Side-chain replacements in a minibinder against a Rhodovibrio DUF6314 domain-containing protein

The surface covered by the binder centered on an exposed β-strand of the target, a DUF6314 domain-containing protein from Rhodovibrio, and extended over neighboring strands and loops bearing aromatic, aliphatic and charged side chains. All structures and effects on binding described here were computed predictions, not laboratory measurements.

Target sequence, possibly a single domain of the protein: MPVYDLCAFFVGRWAIVREIEDRRAGVRHVMRGSGTFALPSGDPAGLLYDETVTWRPAGQEMTGTRRYRIANLAGARAEVLFDDGRPFHALDLSAGTCAVHHDCPPDVYDGLYRVLDTDRFTVRWAVTGPRKDSVLMTTFKREP

Starting sequence of the 66-residue minibinder: MELDLDIELYIYDRETKEWVRVDNVIFADGKVYVVIDGVIYLLEPGNTYIFRSAKTGTEYILRVRA

Co-folded model of the target and the binder:
Amino acid sequence: MPVYDLCAFFVGRWAIVREIEDRRAGVRHVMRGSGTFALPSGDPAGLLYDETVTWRPAGQEMTGTRRYRIANLAGARAEVLFDDGRPFHALDLSAGTCAVHHDCPPDVYDGLYRVLDTDRFTVRWAVTGPRKDSVLMTTFKREP
Amino acid sequence: MELDLDIELYIYDRETKEWVRVDNVIFADGKVYVVIDGVIYLLEPGNTYIFRSAKTGTEYILRVRA
Repeated sequence: MPVYDLCAFFVGRWAIVREIEDRRAGVRHVMRGSGTFALPSGDPAGLLYDETVTWRPAGQEMTGTRRYRIANLAGARAEVLFDDGRPFHALDLSAGTCAVHHDCPPDVYDGLYRVLDTDRFTVRWAVTGPRKDSVLMTTFKREP
Repeated sequence: MELDLDIELYIYDRETKEWVRVDNVIFADGKVYVVIDGVIYLLEPGNTYIFRSAKTGTEYILRVRA
């Protein structure tokens, strides 16, 4: 589904399910939690993304938190940054999908955004490198 | 197991109050290990450990089963 206003689409709270296939270790994990896109201090040109997920690798309890910045919002386009402002990738959802790429030597990150409807989108990452061979599929469902 | 998109992972050392680079986190036989400069360390059962990605800024809290 095309998105012409990224701010209007993203703003709010999303339930997250992230499936991780770790092909090097031969295991699968499922993380669950939430992600929130918010306008910090009313700045219409940027969003702050905050995520909290939990999972139980080999029966151990793990909680992960992370933050991204969504900058230079202009209609269907934005720049995704790490929390410290370093560039992560560009984003354009005017076609309802966006292939993205991030080099993090020695590893390579290939991503795909897909908008399913007004209340659901997915992000898939394929991570490859000397010590990495993983696929991460995150499903976002808008919360009421 | 690889943690998320992280390439540069650090564990917090509560005694020194410093972040120490971790080469790998290993989950085996109900135990958790970290590899630091090629040396394997057991994480104590029942303890909580904090990791951080220098690359993504992701924080992880691991609660090792007693």

In the starting model, the binder's seventh strand paired with target residues E61, T63 and T65 through backbone hydrogen bonds. Each candidate was made from the current lead, initially the starting design.

The first candidate carried R63→L in the pairing strand, where the arginine had packed against target E61 and formed a salt bridge and a backbone hydrogen bond with it. Following this replacement, the binder was predicted to bind far more weakly. No reliable pose emerged. Leucine could in principle have kept the backbone bond, so loss of the charge pair was the likelier cause.

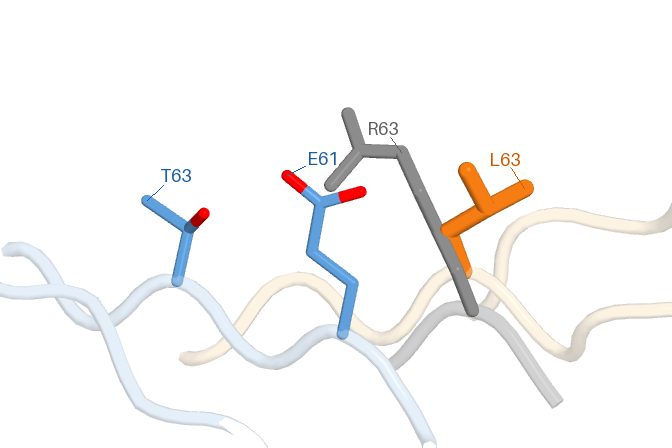
Binder R63→L beside target E61 and T63, with the old side chain in gray, the new one in orange and target residues in blue. Here and below, any dashes link polar atoms that lie close in one sampled model; the description keeps to bonds found in a majority of the models.

V64→D changed the adjacent strand residue of the binder, a valine that had only grazed target Q60. The replacement appeared to impair modeled binding severely, and the binder could not be placed with confidence. So slight a contact did not explain the loss, although aspartate, a poor strand former, may have destabilized the pairing strand.

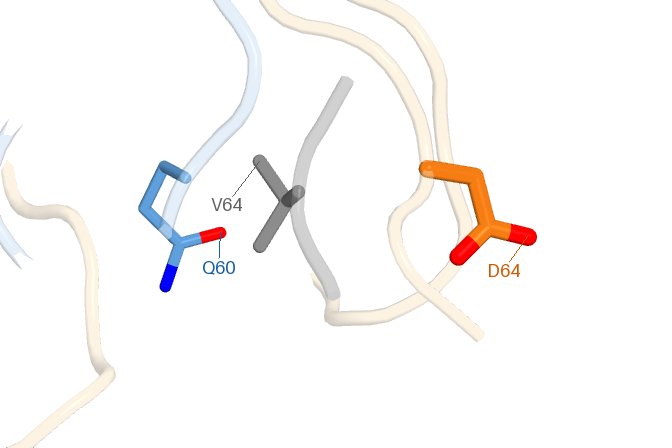
Binder V64→D, laid onto the earlier design's pose, with target Q60.

F27→V altered the binder's third strand, where the phenylalanine had rested on target P57, A58 and Q60. Modeling suggested that, upon this replacement, the binder lost much of its affinity. The complex had no dependable geometry, plausibly because valine was too short to cover the loop as the aromatic ring had.

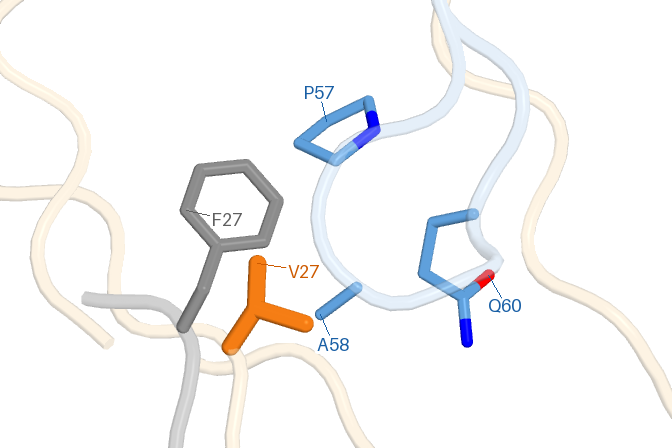
Binder F27→V with target P57, A58 and Q60.

E59→K reversed a charge on the pairing strand, at a glutamate whose backbone had bonded to that of target T65. If the binder underwent this replacement, its complex was expected to form more readily, and the candidate became the current lead. The backbone bond persisted, while binder L3 gained contact with target P57 and binder M1 left target W55. Lysine made no new contact itself, so the benefit may have come from removing a negative charge.

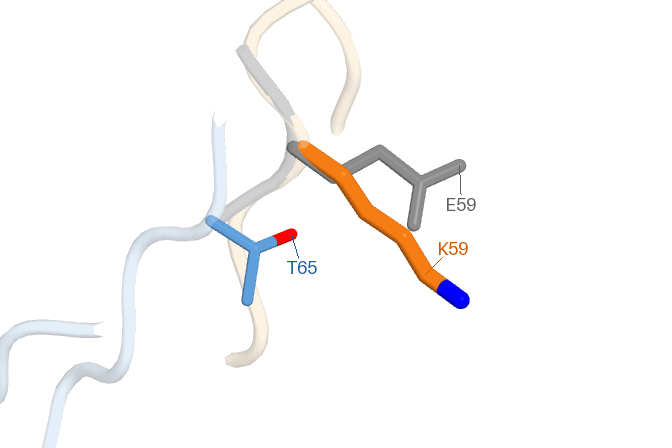
Binder E59→K with target T65.

K59→T then exchanged that lysine, still paired with target T65, for a small neutral residue. Following the replacement, the binder was predicted to bind about as strongly as before, and K59 was kept. Threonine made the same backbone bond, supporting the inference that avoiding an acid here mattered more than supplying a positive charge.

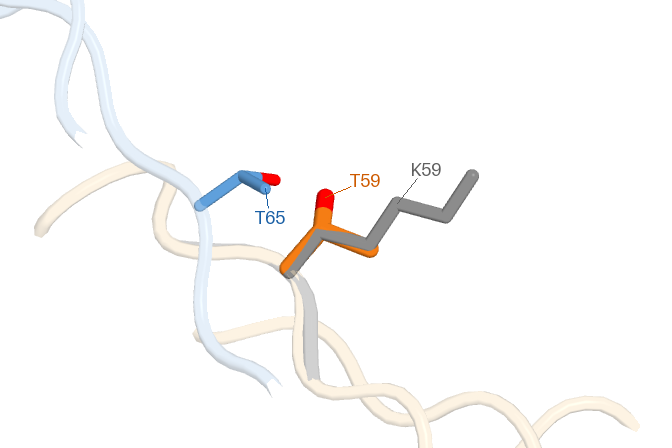
Binder K59→T with target T65.

K55→R affected a binder loop lysine that had lain against target C104, hydrogen bonded to the backbone of target P105 and made a backbone hydrogen bond to target R86. The replacement appeared to have essentially no effect on computed binding and was not adopted. Arginine kept the C104 and R86 contacts, lacked the P105 bond and brought its charge close to R86. The preserved contacts apparently sufficed.

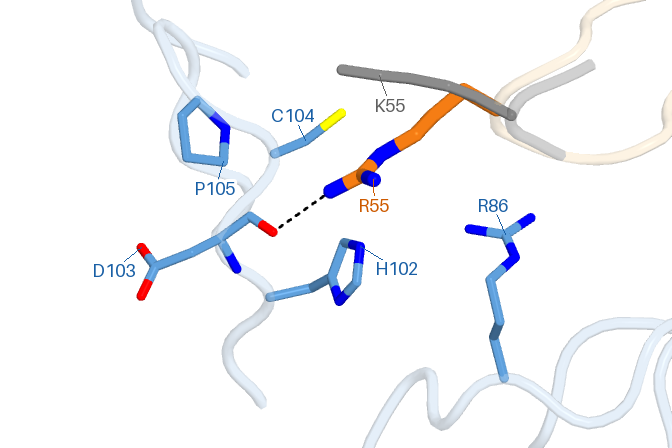
Binder K55→R with target R86, H102, D103, C104 and P105.

L5→W enlarged a leucine in the binder's N-terminal loop that had lightly brushed target K132. Modeling suggested that the binder lost affinity upon this change. The tryptophan residue made a backbone hydrogen bond to K132, but binder L3 came away from target P57. The bulky ring may have displaced the loop at a cost that the new bond did not repay.

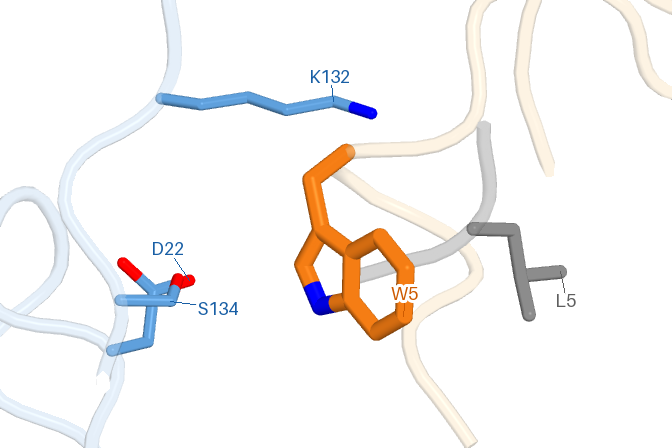
Binder L5→W, with the old binder laid onto the new pose, near target D22, K132 and S134.

The next candidate combined D6→E and R63→E. Binder D6 had made marginal loop contacts with target Y109 and K132, while binder R63 had packed and paired with target E61. With both replacements, the complex was expected to form less readily. E6 gained a backbone hydrogen bond to K132, E63 kept its strand pairing but placed an acid beside E61, and binder L3 lost target P57. Charge repulsion was a plausible cause, though the two replacements were not separated.

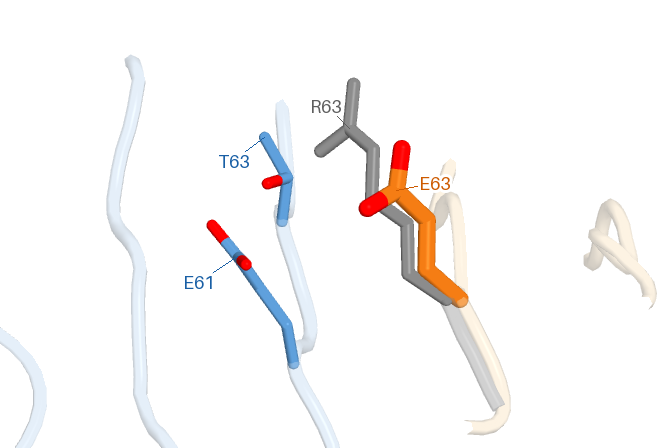
Binder R63→E with target E61 and T63.

M1→I replaced the binder's N-terminal methionine, which had lain against target H29 and P57. Following this replacement, the binder was predicted to bind more weakly. Isoleucine held only H29, and binder L3 also lost P57. The longer, flexible methionine probably spanned the two target residues better than a branched side chain could.

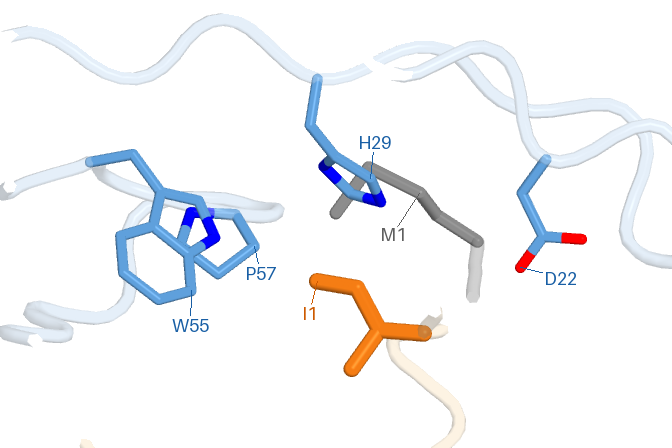
Binder M1→I, with the old binder laid onto the new pose, near target D22, H29, W55 and P57.

K55→F put an aromatic ring in place of the binder lysine that had contacted target R86, C104 and P105. In the model, this appeared to impair binding greatly, leaving no trustworthy pose. Unlike lysine or arginine, phenylalanine offered no side-chain hydrogen-bonding group, which may have suited this partly polar site poorly.

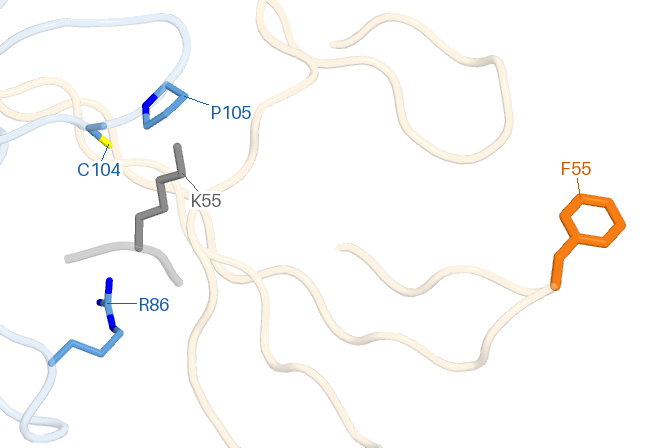
Binder K55→F, laid onto the earlier design's pose, with target R86, C104 and P105.

R65→E reversed a charge near the binder's C terminus, where the arginine had made a backbone hydrogen bond to target Q60. Modeling suggested that the binder lost affinity as a result. Glutamate formed a salt bridge with target R56, but the pose shifted, the Q60 bond disappeared and binder L3 left target P57. The new charge pair seemingly came at the expense of the wider fit.

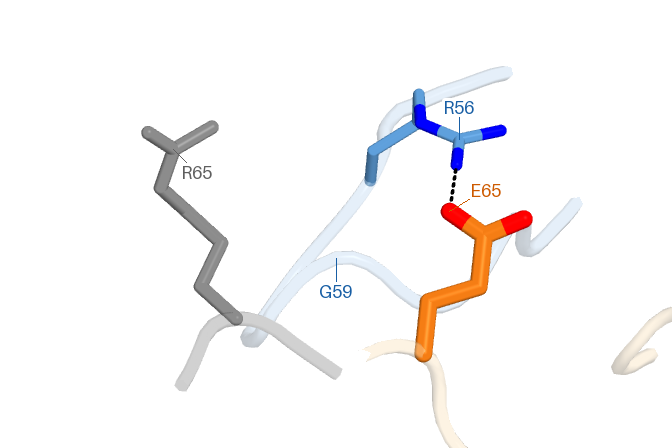
Binder R65→E, with the old binder laid onto the new pose, near target R56 and G59.

K59→D and Y60→H were made together in the pairing strand, where the lysine had bonded to the backbone of target T65 and the tyrosine had rested on target W55. If the binder underwent both, its complex was expected to form far less readily. No pose could be assigned confidently. Returning an acid to position 59 or shrinking the ring beside W55 could each have contributed, but neither change was tested alone.

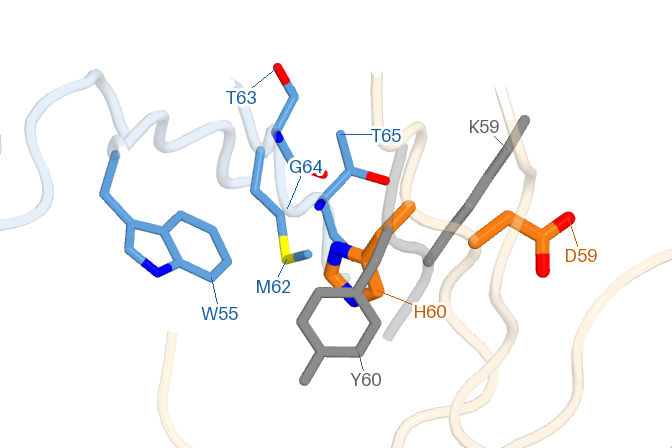
Binder K59→D and Y60→H, laid onto the earlier design's pose, with target W55, M62, T63, G64 and T65.

D4→N neutralized an aspartate in the binder's N-terminal loop that had leaned against target K132. Following this replacement, the binder was predicted to bind more strongly, and the candidate, which also carried K59, became the current lead. Asparagine hydrogen bonded to target D22. Its amide could donate a bond to a carboxylate that aspartate would have repelled, a likely source of the gain.

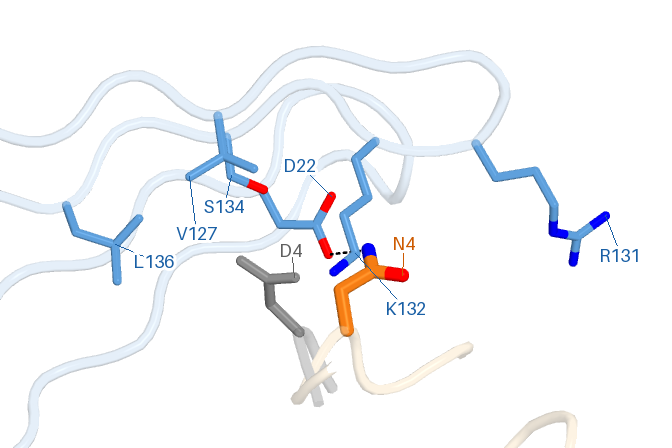
Binder D4→N with target D22, V127, R131, K132, S134 and L136.

E2→D shortened a glutamate in the same binder loop that had only skimmed target D22, R24 and A25. The replacement appeared to impair predicted binding severely. Aspartate held no stable target contact, although binder L5 gained a backbone hydrogen bond to target K132. Reduced reach may have mattered, but these contacts did not account for the size of the loss.

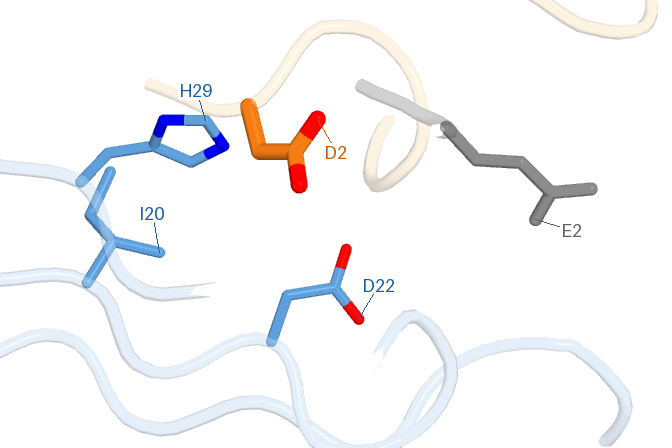
Binder E2→D, with the old binder laid onto the new pose, near target I20, D22 and H29.

L5→K introduced a charge at the binder leucine that, in the current lead, sat against target W55. Modeling suggested that, upon this replacement, affinity fell sharply, and the binder's placement became uncertain. Together with the tryptophan result, this implied that the position favored a nonpolar side chain of moderate size.

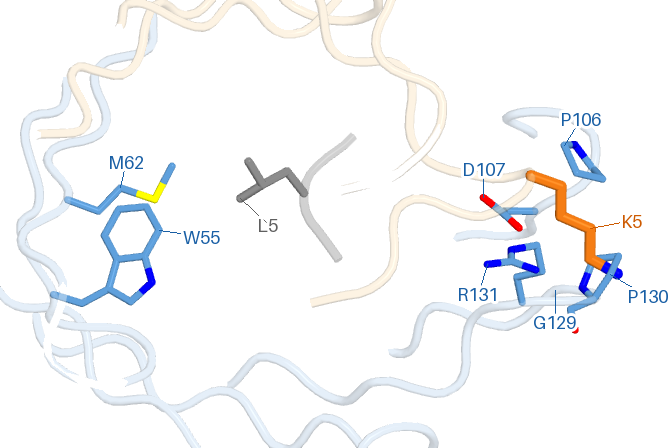
Binder L5→K, laid onto the earlier design's pose, with target residues including W55, M62, P106 and R131.

I7→P was paired with N47→T. Binder I7, in the N-terminal loop, had contacted target P106, whereas binder N47, in the sixth strand, had no lasting target contact. With these replacements, the complex was expected to form more readily, and both entered the current lead. Proline packed against target C104, and threonine still made no steady contact. Proline may have stiffened the loop in a useful shape, but an indirect contribution from T47 could not be excluded.

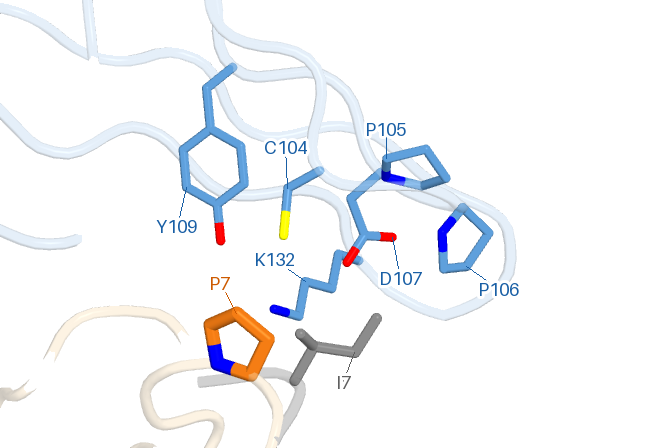
Binder I7→P with target C104, P105, P106, D107, Y109 and K132.

K55→Y replaced the binder lysine that now touched target C104 and made a backbone hydrogen bond to target R86, whose positive charge lay close to its own. Following this replacement, the binder was predicted to bind more strongly, and the candidate became the current lead. Tyrosine kept both contacts, removed the like-charge pairing, packed against target F82 and hydrogen bonded to target H102. Its hydroxyl may explain the contrast with phenylalanine, although that replacement had been made in an earlier lead.

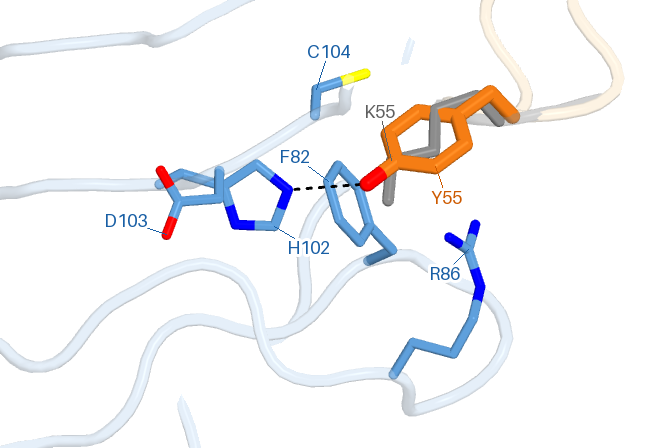
Binder K55→Y with target F82, R86, H102, D103 and C104.

This candidate was the best overall. It carried D4→N, I7→P, N47→T, K55→Y and E59→K, had a confidently modeled interface and was predicted to bind far better than the starting design.

Final sequence: MELNLDPELYIYDRETKEWVRVDNVIFADGKVYVVIDGVIYLLEPGTTYIFRSAYTGTKYILRVRA

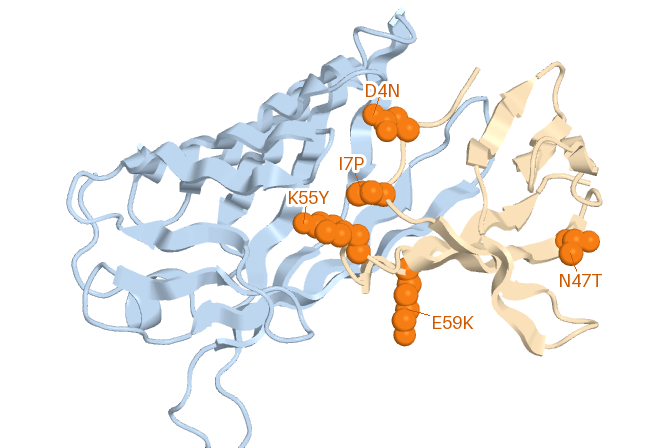
The final complex, with the target in pale blue, the binder in pale orange and side chains that differ from the start as orange spheres.

Overall, the predictions favored a binder strand whose residues 59, 61 and 63 paired with target T65, T63 and E61. Along it they favored lysine or threonine at 59 and arginine at 63, opposite the target's glutamate, with Y60 retained against target W55 and M62. To one side, binder position 27 did better with a large ring over target P57, A58 and Q60. To the other, position 55 did best with tyrosine, which offered both a ring for target F82 and a hydrogen bond for target H102.

In the binder's N-terminal loop, the predictions favored flexible methionine at 1, a neutral amide at 4, leucine at 5 and proline at 7, the last tested only alongside T47. They also favored the longer acid at 2, which formed salt bridges with target R24 and R131 in the final model. There, binder N4 lay against target K132 instead of bonding to target D22, so its exact role remained uncertain. The predictions disfavored acids at binder positions 59 and 63 to 65, shorter side chains at 1, 2 and 27, bulk or charge at 5, and a purely nonpolar ring at 55. A new hydrogen bond or salt bridge did not improve predicted binding when the packing of binder L3 on target P57 was lost along with it.